# An antibody Fv against Giardia cytochrome b5

## The starting design

The starting design is an antibody Fv modelled against Giardia cytochrome b5 (outer mitochondrial membrane).

Starting Fv: VH: EVQLQESGPSLVKPSQTLSLTCSVTGDSITRYFWSWIRKFPGNKLEYMGYIDDDGGAKYHPSLKSRISITRDTSKNQYYLQLNSVTTEDTATYYCARKGLYYWGQGTSVTVSS VL: DIVLTQSPATLSVTPGDSVSLSCRASQSVNNRLHWYQQKSHESPRLLIKYTSTLLSGIPSRFSGSGSGTDFTLSINSVETEDFGMYFCQQNFTPILTFGGGTKLEIK

Target: MSEHHGRPSGVAFLMQHRRIKGVPAHVAANTNYTANQVYEHRSEDDCWVTYRGRVYDITQYLDWHPAGKDILRPFFGYDITEACNVAHSWVGIHKMIEPLHIGMLQGPPRLLQGYDYDALRTRDLRRGSPA

Predicted structure:
């Protein structure tokens, strides 16, 4: 909650935004989107991602991401599963965005091609997330 | 501070093509989605369509046969073309970033003989 | 295409009255329902995003509620500066749609 620490944690996001009325779980489980439909939502004012076969509308989360929204920007409209695997500051993101689940992915995810995951890991370590 | 400004003719004759320009400052048009909206004399708003960050466009189904939204990234401008206009296309035309927080001031277009 | 139906079409009130404007969607838009004010000769102004989130600088007499298909904009104690057009708008689908509007006018 301060300098670079001025970005709220995932717990702070959930505490401050628990009143966000999301899609009921049964509706999300029975609503299907293709990766092409998800890709249409890739602006910071309208941002969907996929994670492990689920579609999330993360628009309201973007200002709360610990590493800032600019590190997320290449992934707007894409799958974030691998980014979550390699970026320490993204660990546990699925708990933070779970209330933002809107549907299931039909077919393969859209993967960001040619992305430098080593640069992502290096940038994440420089931000110094304690365990 | 994103700013958008519409420009183009205020009068177009029926059957002609309406062409409008949106000039954007404060953001690159390649980072966001950009929209055209119009307001008819009866205070009805119609979302006409958008251009995405890759230059692809998507249109309202009622306009699909005669609308085109394009861009010139070197000028940081995007454009509306509406073919075969009629008096029913008389409206105030707005450009806006797709989130619809940032709007241009609007440009009034009359279609008449 | 998601149709948004606003009612009433016109609301005539005296300053100090409290009012509610209705917006109904032809299918669920989740919480992706937003409210705009447009005064004469101005561009639309976003008041409320995501059903109930008031934008910075918007007076607290404005509030939004609802979910799914049925949404309400409320103005507690209308002030003279509040007169104008009010539109709901959904962004659940890539092609956005607006409601037909409610005109708030002085009685």
């Amino acid at each position: 909650m301060s300098e670079h620490h001025g970005r709220p944690s995932g717990v702070a996001f959930l505490m401050q935004h628990r009143r966000i009325k999301g899609v009921p779980a049964h509706v999300a489980a029975n609503t299907n989107y293709t990766a092409n439909q998800v890709y249409e939502h890739r602006s910071e004012d309208d941002c969907w991602v996929t994670y492990r076969g689920r579609v999330y509308d993360i628009t309201q989360y973007l200002d709360w991401h610990p590493a800032g929204k600019d590190i997320l920007r290449p992934f707007f409209g894409y799958d974030i599963t691998e980014a979550c695997n390699v970026a320490h500051s993204w660990v546990g993101i699925h708990k933070m965005i779970e209330p933002l689940h809107i549907g299931m992915l039909q077919g393969p995810p859209r993967l960001l091609q040619g992305y430098d995951y080593d640069a992502l890991r290096t940038r994440d370590l420089r931000r110094g997330s304690p365990a | 501070e994103v700013q958008l400004q519409e420009s183009g003719p205020s009068l177009v004759k029926p059957s002609q093509t309406l062409s409008l320009t949106c000039s954007v400052t404060g953001d690159s048009i390649t980072r966001y989605f950009w929209s055209w909206i119009r307001k008819f004399p009866g205070n009805k708003l119609e979302y006409m369509g958008y251009i995405d960050d890759d230059g692809g466009a998507k249109y309202h189904p009622s306009l699909k046969s005669r609308i085109s939204i394009t861009r010139d990234t070197s000028k940081n401008q995007y454009y509306l073309q509406l073919n075969s206009v009629t008096t029913e296309d008389t409206a105030t035309y707005y450009c806006a970033r797709k989130g619809l927080y940032y709007w241009g001031q609007g440009t009034s277009v009359t279609v008449s003989s | 295409d998601i149709v948004l139906t606003q009612s009433p079409a016109t609301l005539s009130v005296t300053p100090g009255d409290s009012v509610s404007l209705s917006c109904r969607a032809s299918q669920s838009v989740n919480n992706r329902l937003h409210w705009y004010q447009q005064k004469s000769h101005e561009s639309p102004r976003l008041l409320i995003k995501y059903t109930s989130t008031l934008l910075s600088g918007i007076p607290s007499r404005f509030s939004g509620s609802g979910s799914g298909t049925d949404f309400t904009l409320s103005i507690n104690s209308v002030e003279t500066e509040d007169f104008g057009m009010y539109f709901c708008q959904q962004n659940f689908t890539p092609i956005l749609t607006f409601g037909g509007g409610t005109k708030l006018e002085i009685k």

Every structure and binding outcome described here is computed rather than measured. Binder residues carry H: or L: for the heavy or light chain, and target residues have no prefix. Numbering is sequential along each chain.

The Fv sits over the largely acidic stretch from E40 to D46. H:D52 and H:D53 form salt bridges with R42, while H:K58, H:R97 and H:K98 pair with E40, D45 and D46, respectively. H:F33 lies against R42 and S43, H:Y32 hydrogen-bonds to E44, and H:D54 to Y39.

In the light chain, L:R32 bridges D46 and D57, and L:N31 hydrogen-bonds to Q60 and the K21 backbone. L:N30, L:Y50 and L:P94 rest on V23, Q60 and E40, respectively. Each mutant is compared with its parent, the best design up to that point.

## The heavy chain along E40 to D45

The swap H:R97N, in CDR-H3, greatly reduces predicted binding. The parent's arginine forms a salt bridge with D45, and the mutant cannot be placed reliably on the target. Asparagine is shorter and neutral, so loss of that charge pair is a likely cause.

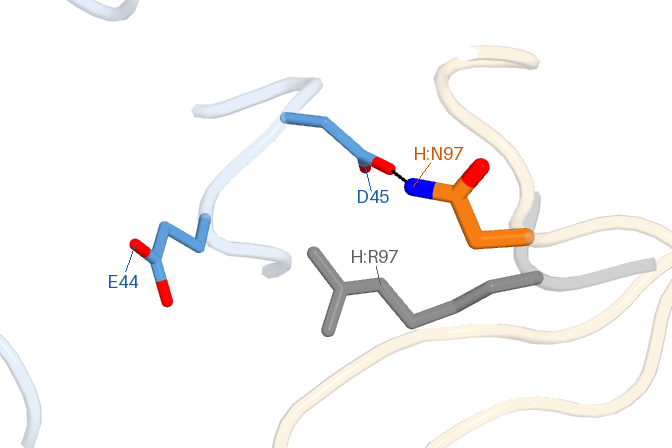
H:R97N is shown near E44 and D45, with the old side chain in gray, the new one in orange and target residues in blue. Each close-up shows one of several predicted models, with close polar atoms joined by dashes; the text goes by what most predictions agree on, which may be fewer bonds.

With H:F33L, in CDR-H1, predicted binding is sharply reduced. The phenylalanine lies against R42 and S43, whereas the leucine mutant has no dependable binding geometry. A flat ring may fit this loop in a way that a branched hydrophobic side chain cannot.

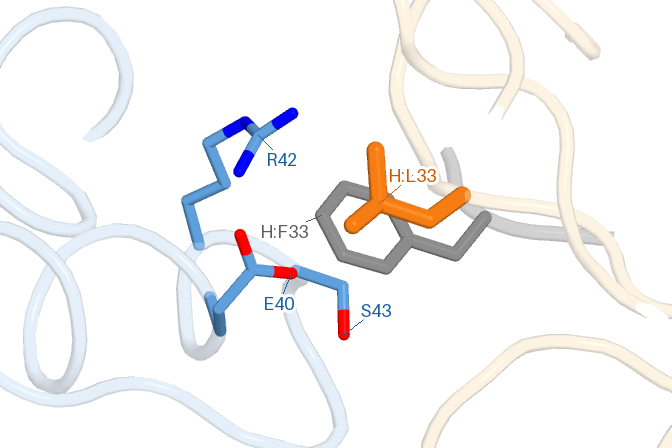
H:F33L is shown with E40, R42 and S43.

H:F33K+H:D53Q+L:N31K leaves predicted binding much reduced. The swaps remove the ring on R42 and S43, a carboxylate paired with R42, and the amide bonded to K21 and Q60. No credible complex emerges. Lysine near R42 could be repelled, but the individual effects cannot be separated.

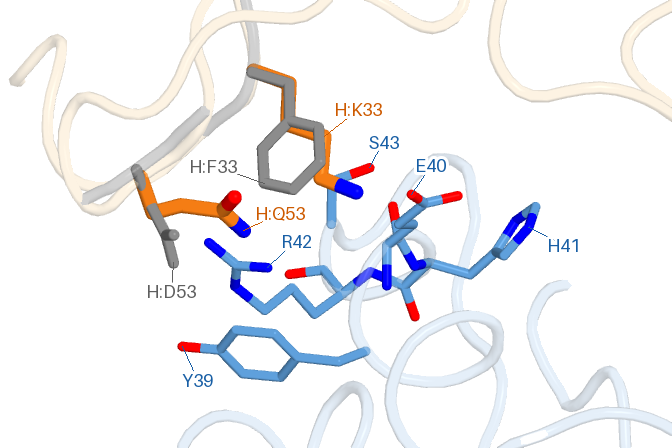
H:F33K+H:D53Q is laid onto the parent's pose beside Y39, E40, H41, R42 and S43.

For H:Y50L, in CDR-H2, predicted binding is strongly reduced. The tyrosine only grazes E40, yet the mutant's placement becomes uncertain. That slight contact does not explain the loss; the ring may instead support neighbouring binder loops.

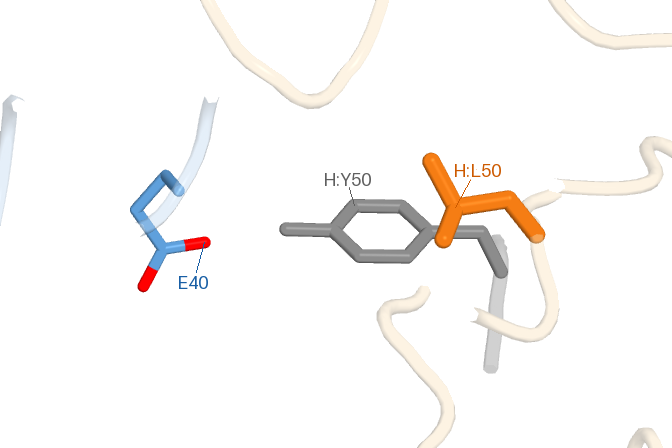
H:Y50L is shown beside E40.

## CDR-H3 opposite D45 and D46

H:G99R greatly reduces predicted binding. The glycine just brushes D45, and with arginine the Fv finds no well-defined position. Although a positive charge seems suited to this acidic patch, the site may lack room for so long a side chain.

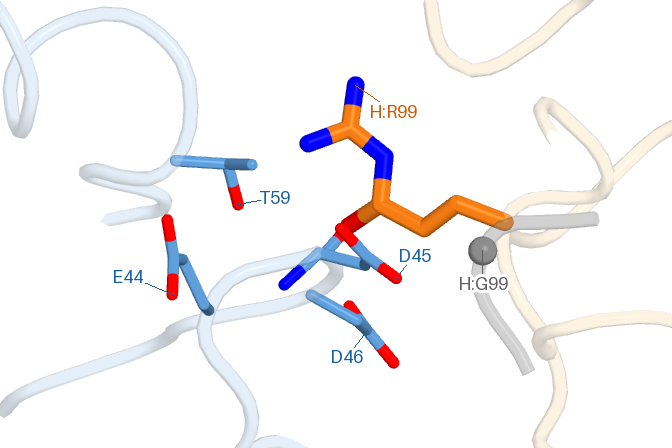
H:G99R is shown with E44, D45, D46 and T59.

Predicted binding is essentially unchanged by H:G99S+H:Y101E+L:T93V. Serine sits more closely against D45 than glycine does, while H:101 and L:93 make no lasting target contact before or after. A small side chain thus appears tolerable at H:99, at least in this combination. The starting design remains the parent.

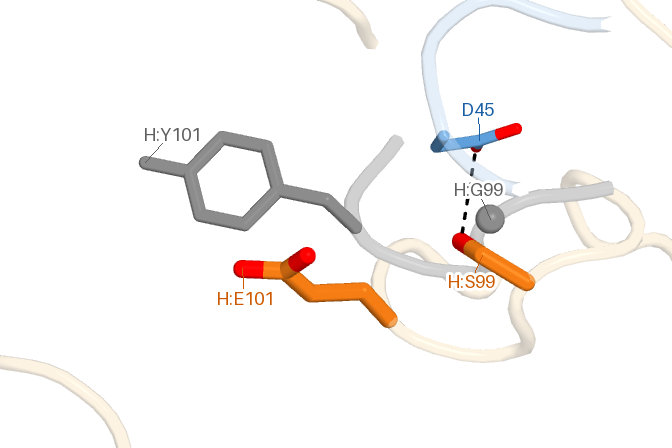
H:G99S+H:Y101E is shown with D45.

With H:K98W, predicted binding is improved. The lysine's salt bridge to D46 gives way to an indole lying against D45 and D46, and L:F92 gains contact with W48, on a target strand. Broader packing plausibly outweighs the lost charge pair, since exposed salt bridges must compete with water. This mutant becomes the parent.

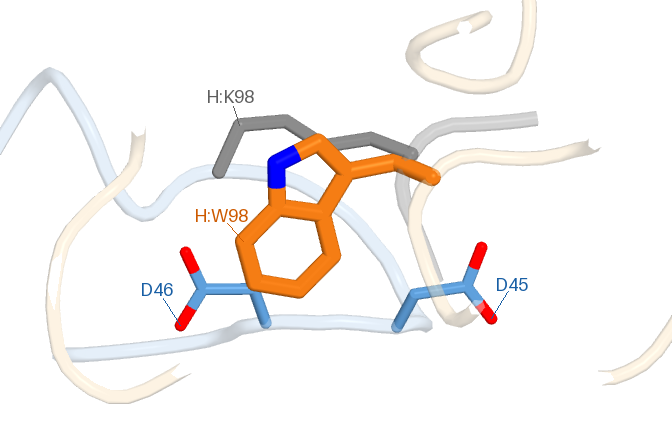
H:K98W is shown with D45 and D46.

## CDR-H1 and the light-chain loops

H:R31K+H:Y32F+L:N31I severely reduces predicted binding. In the parent, H:R31 lies near the like-charged R73, H:Y32 rests on and hydrogen-bonds to E44, and L:N31 bonds to Q60. The mutant yields no trustworthy arrangement. Losing the tyrosine hydroxyl and asparagine amide may cost those hydrogen bonds, though no single swap can be blamed.

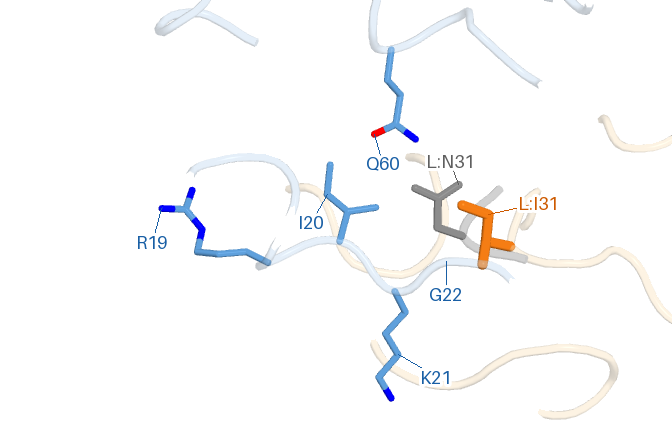
L:N31I is shown with R19, I20, K21, G22 and Q60.

Predicted binding is reduced for H:W98K+H:Y101K+L:F92Y. The restored lysine only skims D45 and D46, without recovering its salt bridge, and H:101 still has no stable target contact. Tyrosine at L:92 leaves W48 for faint contact with T31 and Y33, while L:R32 settles against W48. Poorer packing at H:98, L:92 or both could account for the result.

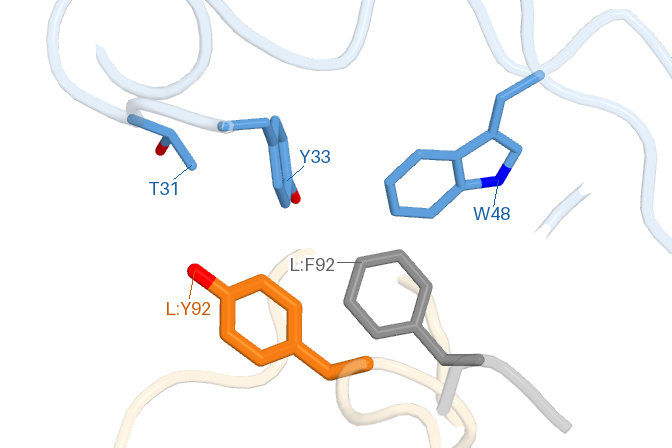
L:F92Y is shown with T31, Y33 and W48.

In the H:F33I mutant, predicted binding is greatly reduced. The ring against R42 and S43 is gone, and no reliable complex is obtained. Together with the leucine and lysine mutants, this suggests that the site depends on aromatic shape and that hydrophobicity alone is insufficient.

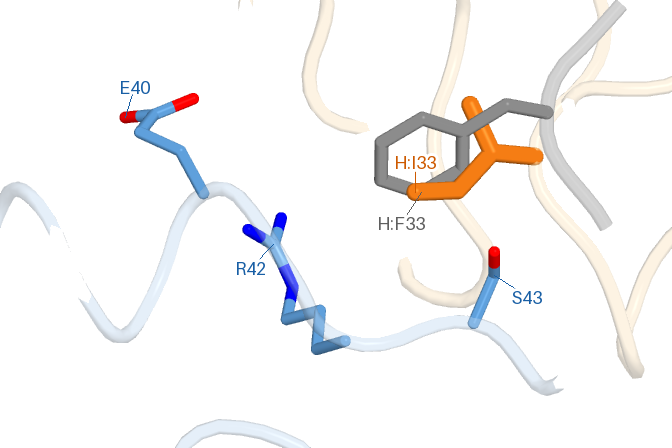
H:F33I is shown with E40, R42 and S43.

L:F92Q, in CDR-L3, reduces predicted binding. Glutamine exchanges the contact with W48 for a hydrogen bond to Y33, and L:R32 again meets W48. These new interactions apparently do not compensate for removing a nonpolar side chain from the tryptophan.

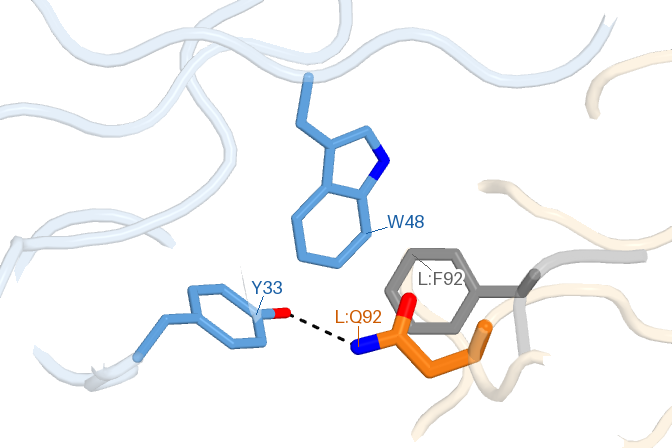
L:F92Q is shown with Y33 and W48.

## Around R42, R73 and W48

H:D54T, in CDR-H2, improves predicted binding. In the current parent the aspartate only brushes Y39, and threonine makes similarly light contact with R42, so the contacts offer little explanation. Less crowding of negative charge beside H:D52 and H:D53 is one possibility. The swap is carried forward with H:K98W.

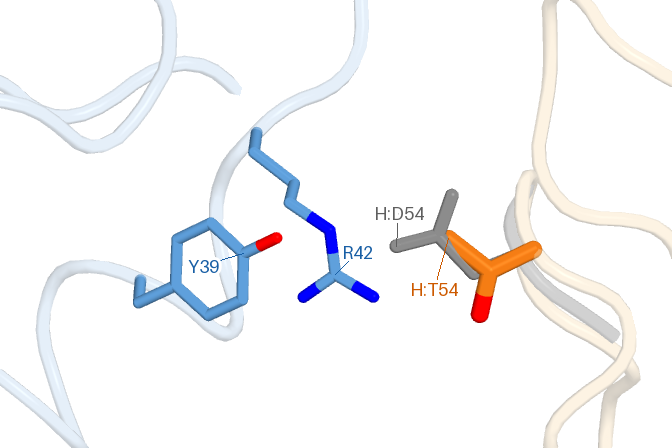
H:D54T is shown with Y39 and R42.

With H:W98R+H:G99A+L:F92I, predicted binding is reduced. Arginine merely grazes E40 and D46, where tryptophan lies against D45 and D46. Alanine presses closer to D45, and isoleucine keeps the W48 contact while adding Y33 and a backbone hydrogen bond to H41.

Elsewhere, H:Y32 gains contact with D45, and H:Y50 and H:K58 engage E40. However, hydrogen bonds from L:N31 to Q60 and from L:R32 to T59 disappear, as does the contact of L:P94 with H41. Loss of the indole and these light-chain interactions may outweigh the gains, but no swap is isolated.

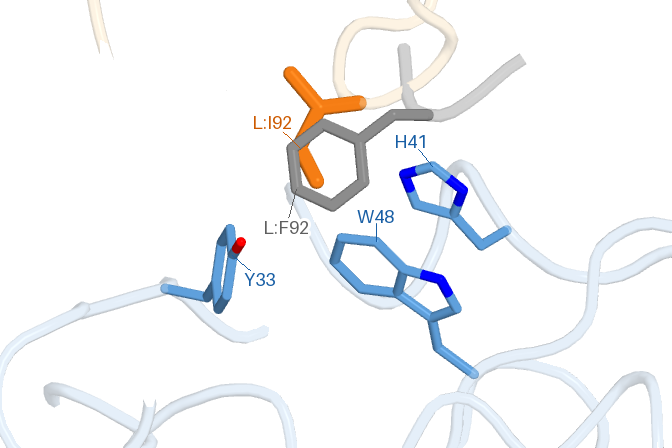
L:F92I is shown with Y33, H41 and W48.

The CDR-H1 charge reversal H:R31E sharply reduces predicted binding. The arginine sits close to R73, so glutamate might be expected to relieve repulsion, yet the mutant has no convincing placement. E44 is also nearby, and this acidic neighbourhood may matter more than R73.

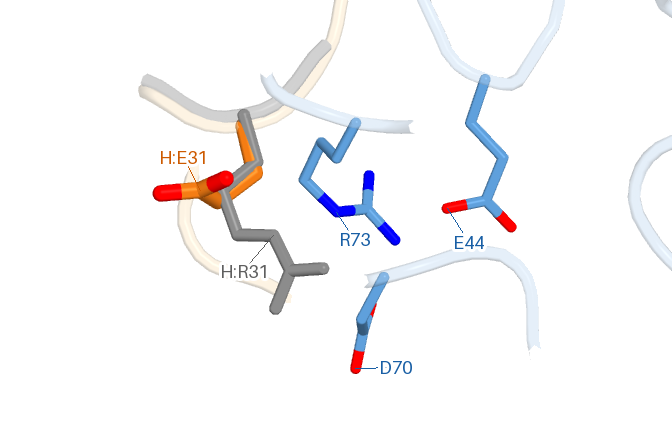
H:R31E is laid onto the parent's pose with E44, D70 and R73.

Predicted binding is improved by H:Y101E+L:T53Q+L:F92L. Leucine preserves the contact with W48, and H:101 still makes no steady target contact. In CDR-L2, glutamine hydrogen-bonds to the helix residue Q60, whereas the shorter threonine has no lasting partner. L:N31 shifts its hydrogen bond from Q60 to the K21 backbone, and H:Y32 gains contact with D45. The extended polar network may help, although credit cannot be assigned to one swap. All three are kept.

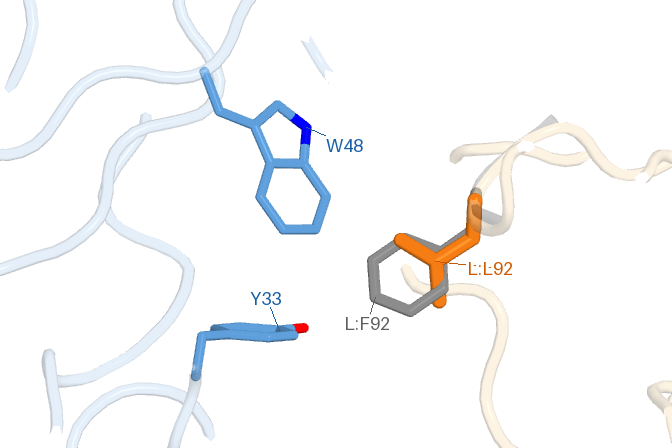
L:F92L is shown with Y33 and W48.

## The whole interface

The best design overall carries H:D54T+H:K98W+H:Y101E+L:T53Q+L:F92L.

Final Fv: VH: EVQLQESGPSLVKPSQTLSLTCSVTGDSITRYFWSWIRKFPGNKLEYMGYIDDTGGAKYHPSLKSRISITRDTSKNQYYLQLNSVTTEDTATYYCARWGLEYWGQGTSVTVSS VL: DIVLTQSPATLSVTPGDSVSLSCRASQSVNNRLHWYQQKSHESPRLLIKYTSQLLSGIPSRFSGSGSGTDFTLSINSVETEDFGMYFCQQNLTPILTFGGGTKLEIK

Its predicted binding is greatly improved over the start, and its interface is modelled with moderate confidence. Here H:W98 rests on D46, and H:R31 forms a salt bridge with E44, which may explain why glutamate fares poorly at H:31.

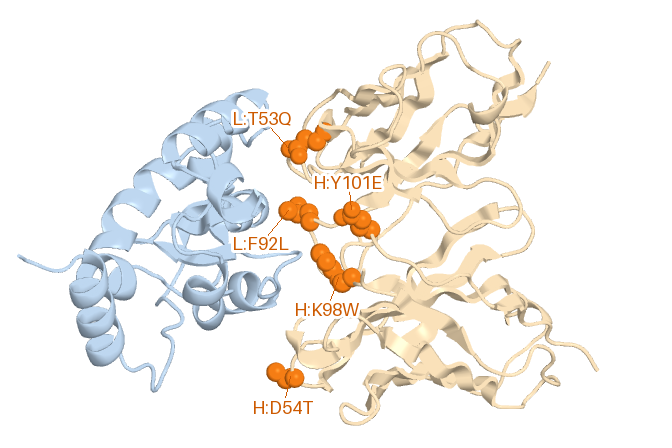
The final complex is shown with the target in pale blue, the binder in pale orange and side chains that differ from the start as orange spheres.

The predictions favor a binder that complements the charges on and around the R42 to D46 loop: arginine at H:97 for D45, at H:31 for E44 and at L:32 for D46 and D57, with aspartates at H:52 and H:53 for R42. Of these, only H:97 and H:31 are tested by single swaps.

Around those charges, they favor phenylalanine at H:33, tyrosine at H:50, tryptophan at H:98 and a nonpolar residue such as leucine or phenylalanine at L:92 against W48. Threonine is preferred to aspartate at H:54. Hydrogen-bonding side chains at H:32, L:31 and L:53 appear to suit E44, the K21 backbone and Q60, though that evidence comes from combined swaps.

The predictions argue against replacing the H:33 or H:50 rings with aliphatic side chains, putting polar groups at L:92, or making H:31 acidic. They also discourage adding positive charge simply because the target is acidic: H:99 does better small, and H:98 does better aromatic.